# Substitutions in a minibinder against dephospho-CoA kinase

The target was bacterial dephospho-CoA kinase, the enzyme that catalyses the last step of coenzyme A synthesis. The site was a patch of aromatic and aliphatic side chains bordered by charged residues, where a strand led into helices.

Target sequence: MVKWENYREKLEYLKKCFEEKECLSADVEVRLLLPGDEGFQLDRNVPYLLVRYYLDGDNYRERKIELFEYYLDKDIKELMSFLTALVKEFIAEVEQTEYGGG

Starting minibinder, 91 residues: SPSPEERARRIRRFAALFRRLLEAAERGETSEELEEDINEAAKAIPDDNVKYLMLLFQLMQEIRAAVEAGEREEAPRLIEKARTILRRLEQ

A model of the two together, with the target as the first chain:
């Protein structure tokens, strides 16, 4: 079953959007990976966002956000807004853990 | 727009599938087919539940990762969180 391929055109558009989107800071990298892409790391054939927050040099924190069909079925503007919020939540978690304090 | 009764039926269908996934996770099992069914059921639920559904999908990913890693203490905690959100969704 090639479920993610039903959304290929939308996924390619999202990939371009994240390539062109300025990160929230210079320390953040976001990539969208499709099954079959170079560097694909999941054991399942599902697309995902790879989010990396670089602390220094080769030291980073990362999160893989799987792109479920439920997400992909949303309008593109809603989907981009939602994915951006998830990325921002990860960034805030890393910053709180690594630099937080009260 | 679905009737209140049809909304409730769609939510109950989704919740029943999700609970089956949680029960499988308690046995140390994962199910790609059940996740597929959960995705299909979620598409039928009106958008005013998006926040709860998004939290549940994030938990589904985390629970699967915990089960596959053999994390026996973390998975029960995540499963209970999911049950709490399911109860709120069904109210």

All structures here were computed, and the effect of each substitution was inferred from those predictions rather than measured.

The starting binder presented its second and third helices to the target. Its A42, L53, M54, F57 and M60 covered target F68, Y70, Y71 and F82, while its N39 and Q61 hydrogen-bonded to the target backbone. Salt bridges lined the rim.

## T30V+E36V

The first design, T30V+E36V, left predicted affinity about the same as at the start. Binder position 30, in a loop, made no stable target contact with either side chain. On helix 2, valine replaced the salt bridge from E36 to target K3 with a glancing contact to target M1, suggesting that the bridge mattered little. Neither substitution was kept.

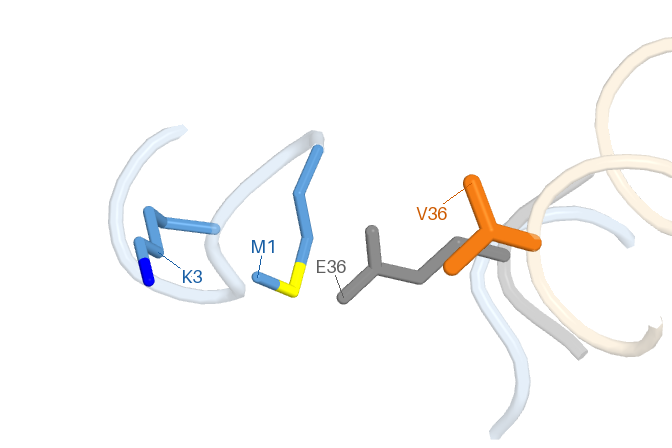
E36V beside target M1 and K3, with the old side chain in gray, the new one in orange and target residues in blue. Only one of the repeated predictions is pictured each time, with dashes for its possible hydrogen bonds; the text goes by what most predictions agree on, which may be fewer bonds.

## N39F+R64F

N39F+R64F was a far poorer predicted binder than the start. Binder N39 had hydrogen-bonded to the backbone of target E69 and Y70, while binder R64 had lain against target R44 and paired with target E66. Phenylalanine can supply neither those hydrogen bonds nor the charge, a plausible cause, but the model could not place this design reliably.

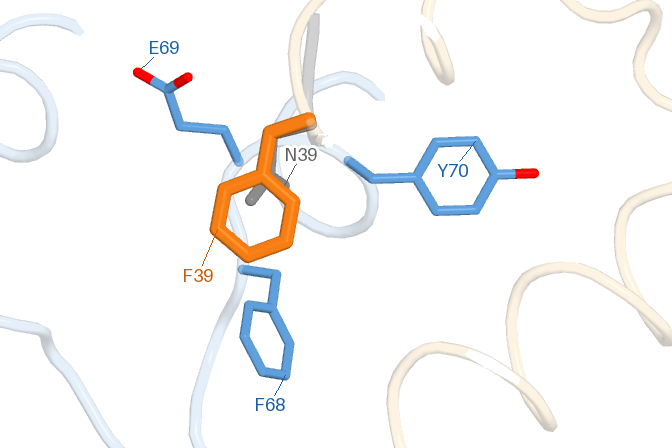
N39F, with the variant laid onto the earlier design's pose, near target F68, E69 and Y70.

## A42Y+Q58M

Predicted affinity decreased sharply with A42Y+Q58M. Binder A42 had rested against target Y70, and binder Q58 against target L86. A tyrosine ring may not fit where a methyl group sufficed, though with two substitutions and no dependable complex, that remained a guess.

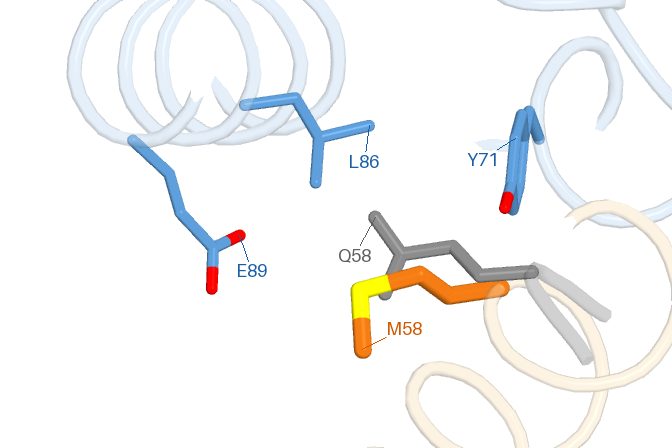
Q58M with target Y71, L86 and E89.

## N39E

N39E alone was predicted to diminish binding, and the start remained the best design so far. The glutamate lay against target F68 instead of hydrogen-bonding to the backbone of target E69 and Y70, and binder K43 lost its packing against E69. An amide can donate a hydrogen bond to a backbone carbonyl, whereas a carboxylate cannot. Negative charge near target E69 may have added to the cost.

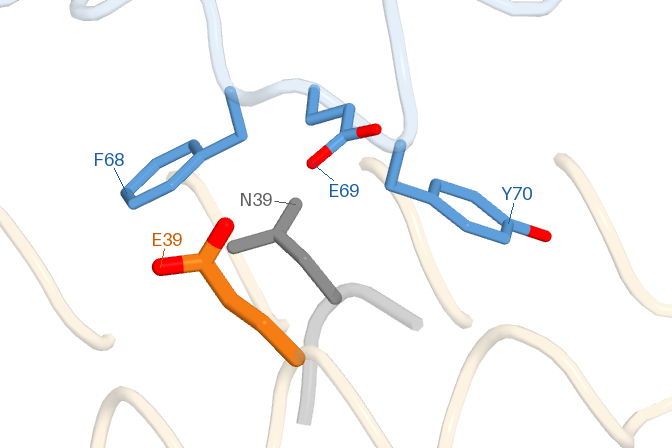
N39E with target F68, E69 and Y70.

## K43Y+F57M

K43Y+F57M was expected to reduce affinity greatly. Binder K43 had formed a salt bridge with target E69, and binder F57 had nestled among target F68, Y70 and Y71. No trustworthy arrangement emerged for the variant, so the damage could have come from losing the charge, the central ring or both.

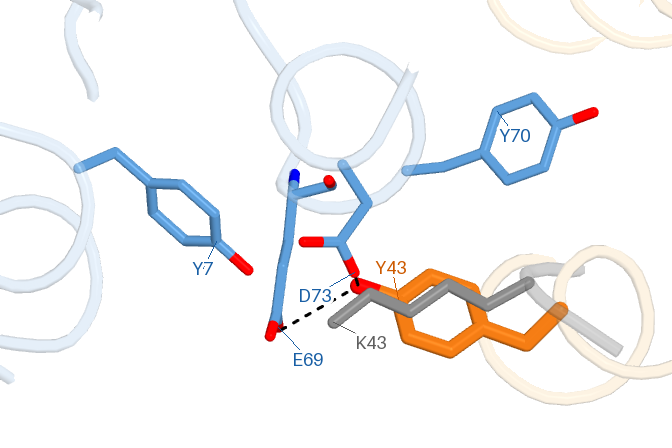
K43Y with target Y7, E69, Y70 and D73.

## K43W+F57Y

K43W+F57Y also made a much poorer predicted binder, with an uncertain placement on the target. Binder position 57 stayed aromatic this time, but a hydroxyl can be costly to bury, and tryptophan could not replace the salt bridge to target E69. Neither design separated the roles of binder positions 43 and 57.

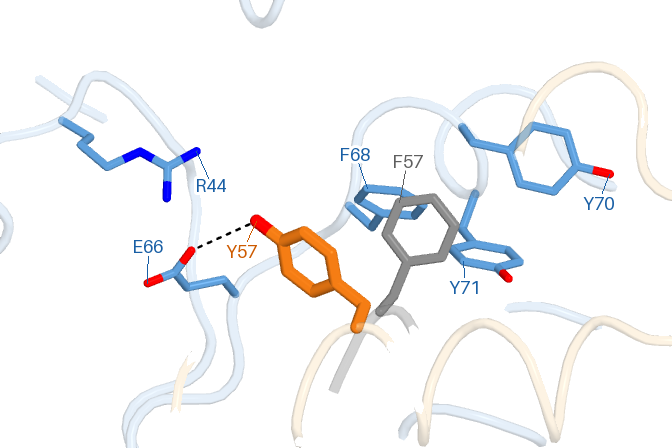
F57Y with target R44, E66, F68, Y70 and Y71.

## V50S+A65E

With V50S+A65E, predicted affinity increased over the start, making this the best design so far. Early in helix 3, binder V50 had packed against target K74, and serine hydrogen-bonded to it instead. A small hydroxyl plausibly suited this charged edge. Binder A65 had made no lasting contact, and its replacement sat near the like charge of target E66, offering no obvious benefit. The contacts pointed toward the serine, but the two were not tested apart, and both were carried forward.

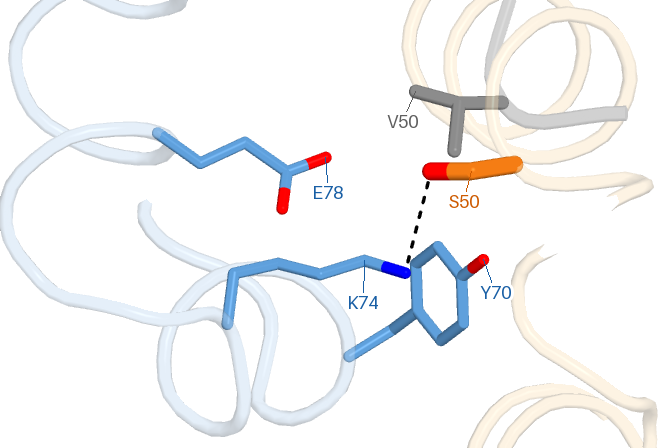
V50S with target Y70, K74 and E78.

## E62V+R64K

Adding E62V+R64K was predicted to diminish binding severely. Binder E62 had only grazed target R63, whereas binder R64 had engaged target R44 and E66. Lysine keeps the charge but lacks the flat guanidinium group that can stack on another arginine while pairing with a carboxylate. That loss may have mattered, although the variant gave no reliable complex and the valine could not be cleared of blame.

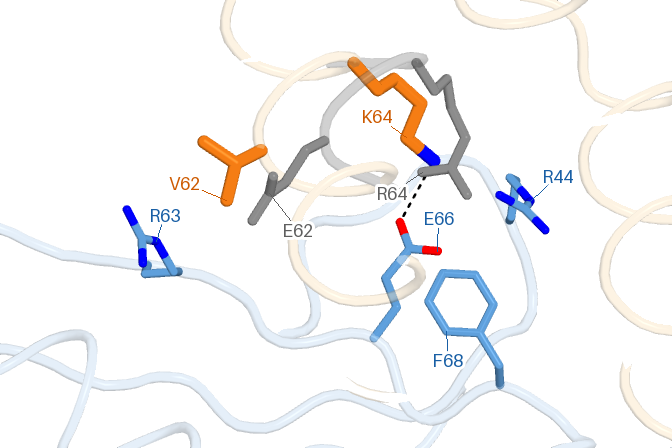
R64K and E62V with target R44, R63, E66 and F68.

## E32L

E32L made no appreciable difference to predicted affinity and was not kept. On helix 2, leucine preserved the packing against target R44 but gave up the salt bridge. Binder E35 also lost its bridge to R44, and binder N39 and K43 lost contacts with the target E69 backbone and target D73, respectively. The contacts did not explain why these losses were tolerated.

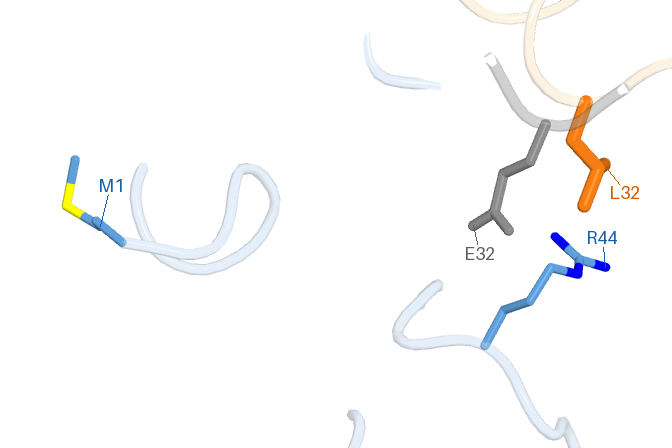
E32L with target M1 and R44.

## R77S

Predicted binding was essentially unchanged by R77S. This position lay on binder helix 4, where neither arginine nor serine engaged the target, and the best design so far stayed as it was.

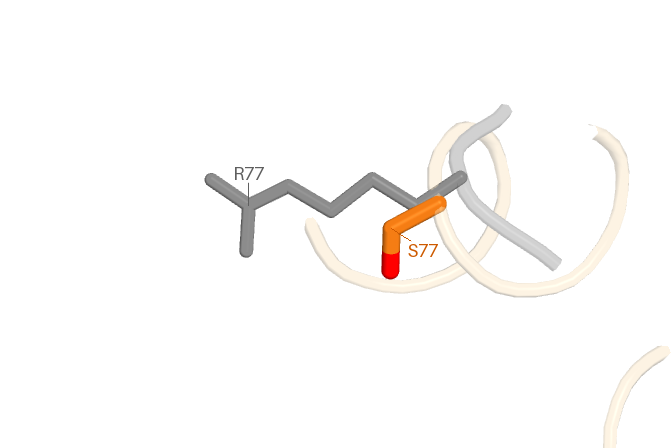
R77S, with no target residue close enough to be drawn.

## E36P

E36P was expected to enhance affinity, and it joined V50S+A65E in the best design so far. By then binder E36 no longer held a stable contact with the target, and proline made none either. Nearby, binder E32 lost its packing against target R44. Proline restricts the backbone and removes a helical hydrogen bond, so it may have adjusted helix 2, but the contacts did not account for the gain.

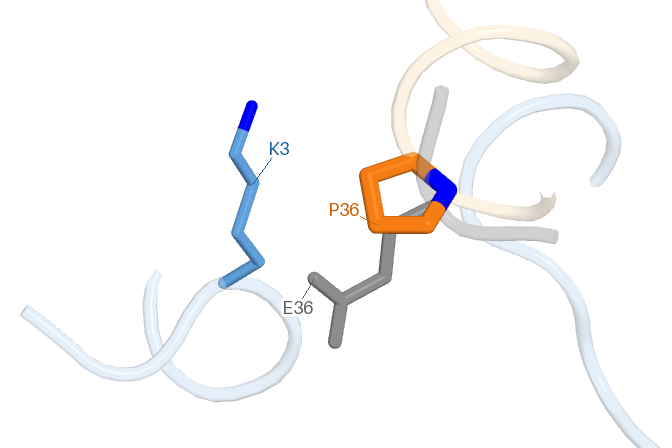
E36P with target K3.

## P36E+E62R

P36E+E62R was a poorer predicted binder than the best design so far. The restored glutamate made no persistent contact, though binder E32 again packed against target R44. Binder E62 had by now formed a salt bridge with target R63, and arginine put a like charge there instead. That looked unfavorable, but undoing the proline could by itself have explained the decline.

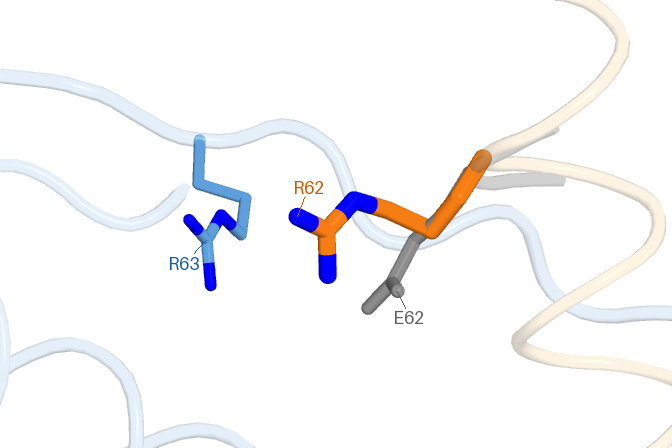
E62R with target R63.

## E35P+E65A

A large decrease in predicted affinity followed E35P+E65A. Binder positions 35 and 32 both lost their salt bridges to target R44, while alanine removed the like charge near target E66. Contacts along helix 3 changed too: binder M60 left target F68, and binder Q61 lost its hydrogen bond to the target K64 backbone. New contacts from binder Q58 to target Y71 and from Q61 to target I65 apparently did not compensate. Consecutive prolines may have distorted helix 2, though the reversion at 65 could also have contributed.

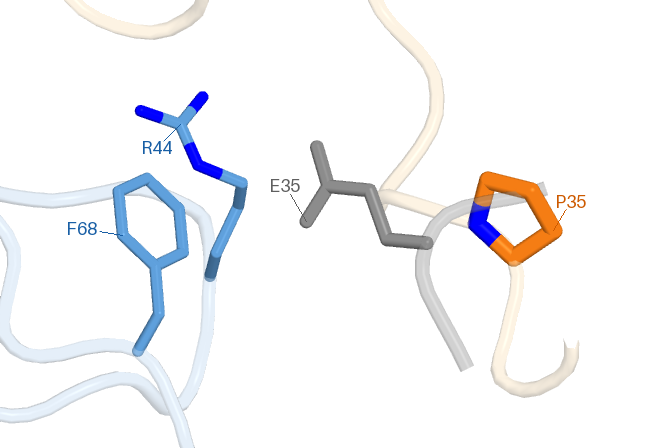
E35P with target R44 and F68.

## P36E+S50V

The double reversion P36E+S50V was expected to reduce affinity. In the best design so far, binder S50 hydrogen-bonded to target E78, whereas valine merely brushed target Y70, K74 and E78. Binder position 36 again stayed out of contact, and binder E32 regained its packing on target R44. Because the proline went too, the value of the serine's hydrogen bond remained unclear.

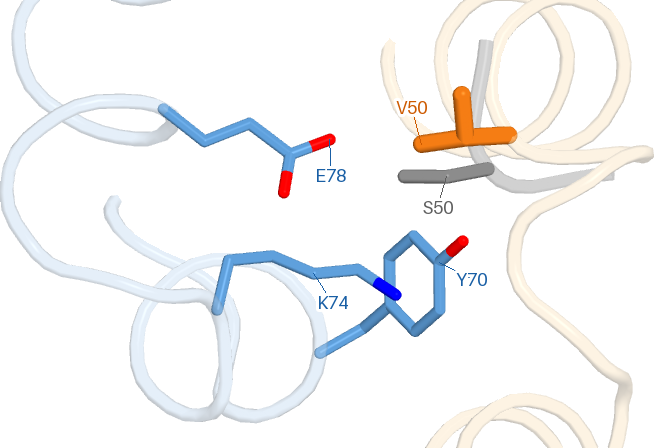
S50V with target Y70, K74 and E78.

## D47N+S50I

D47N+S50I was about as good a predicted binder as the best design so far and was not adopted. In the binder loop before helix 3, asparagine turned the salt bridge with target K74 into a hydrogen bond. Isoleucine gave up the hydrogen bond to target E78 and leaned on K74. Packing along a lysine's aliphatic stem may have offset the lost polar interactions, so serine was apparently not essential.

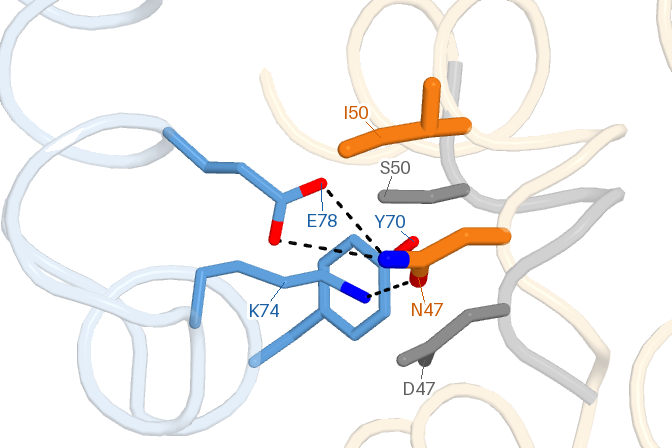
S50I and D47N with target Y70, K74 and E78.

## S50A+R64E

Predicted affinity decreased steeply with S50A+R64E. Alanine could not hydrogen-bond to target E78 and only skimmed target Y70 and K74. Glutamate at binder position 64 lost the arginine's contacts with target R44 and E66, and a new salt bridge from binder K43 to target D73 did not rescue the design. Since serine had just proved replaceable, charge reversal near E66 seemed the likelier cause, though it was not isolated.

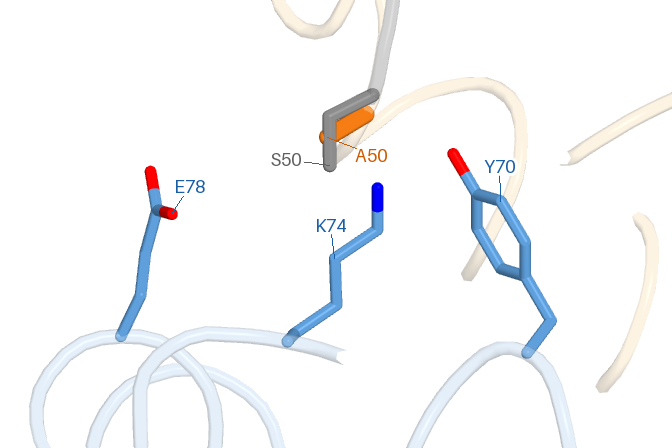
S50A with target Y70, K74 and E78.

## Q58A+E62R

Q58A+E62R was predicted to boost binding, and both substitutions were kept. Alanine preserved the backbone hydrogen bond to target Y71 and the packing against target L86, so neither required glutamine. Binder R62 gave up the glutamate's bridge to target R63 and sat near that like charge, but reached target E93 for a new salt bridge. Binder N39 also gained a hydrogen bond to target E69, and binder M54 gained packing against target E78.

The E93 bridge had been absent in P36E+E62R. A smaller neighbor one helical turn away may have given the arginine room, or the retained proline may have mattered; neither new substitution could be credited alone.

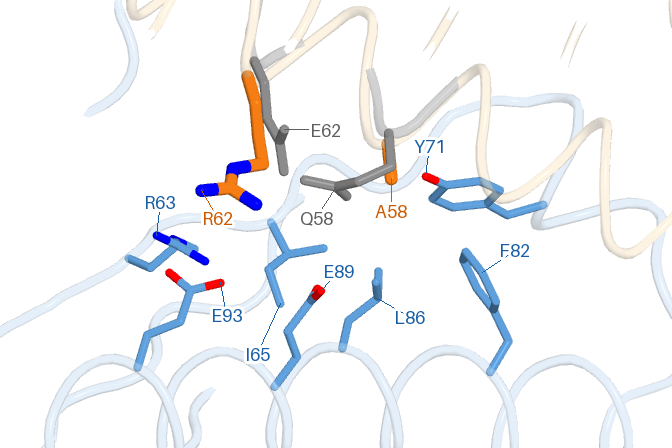
Q58A and E62R with target R63, I65, Y71, F82, L86, E89 and E93.

## E36P+V50S+Q58A+E62R+A65E

The best design overall carried E36P+V50S+Q58A+E62R+A65E and was a far better predicted binder than the start.

Final sequence: SPSPEERARRIRRFAALFRRLLEAAERGETSEELEPDINEAAKAIPDDNSKYLMLLFALMQRIREAVEAGEREEAPRLIEKARTILRRLEQ

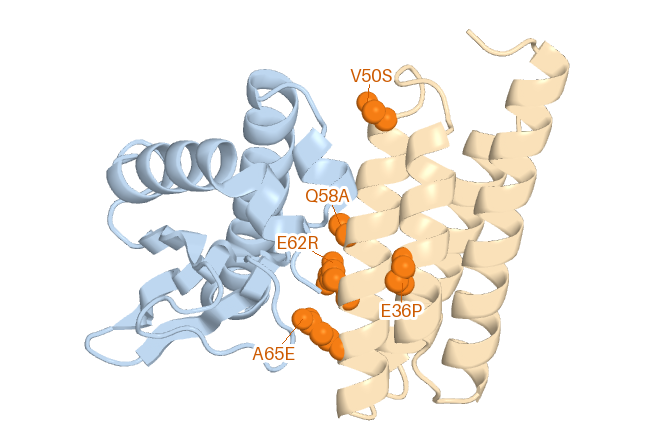
The whole final complex, with the target in pale blue, the binder in pale orange and side chains that differ from the start as orange spheres.

## What this target wants from a binder

The predictions favored a hydrophobic face over target F68, Y70, Y71 and F82, supplied by binder A42, L53, M54, L55, F57 and M60, with the amides of binder N39 and Q61 fastened to the target backbone. Around it they favored complementary charges: binder K43 for target E69, binder R64 for target E66 and, alongside a small A58, binder R62 for target E93. Proline at binder position 36 helped without a stable target contact, while E65 was retained without evidence of a benefit of its own.

Parts of the rim were more forgiving. Binder E32 and E35 paired with target R44, yet leucine was tolerated at 32. Near target K74 and E78, binder D47 with S50 did about as well as N47 with I50.

The predictions argued against a carboxylate at binder position 39. They also disfavored every design that replaced binder R64, changed K43 and F57, put an aromatic ring at 39 or 42, or added a second proline at 35. Those warnings came from paired substitutions, so they mark positions to treat cautiously without assigning a cost to each.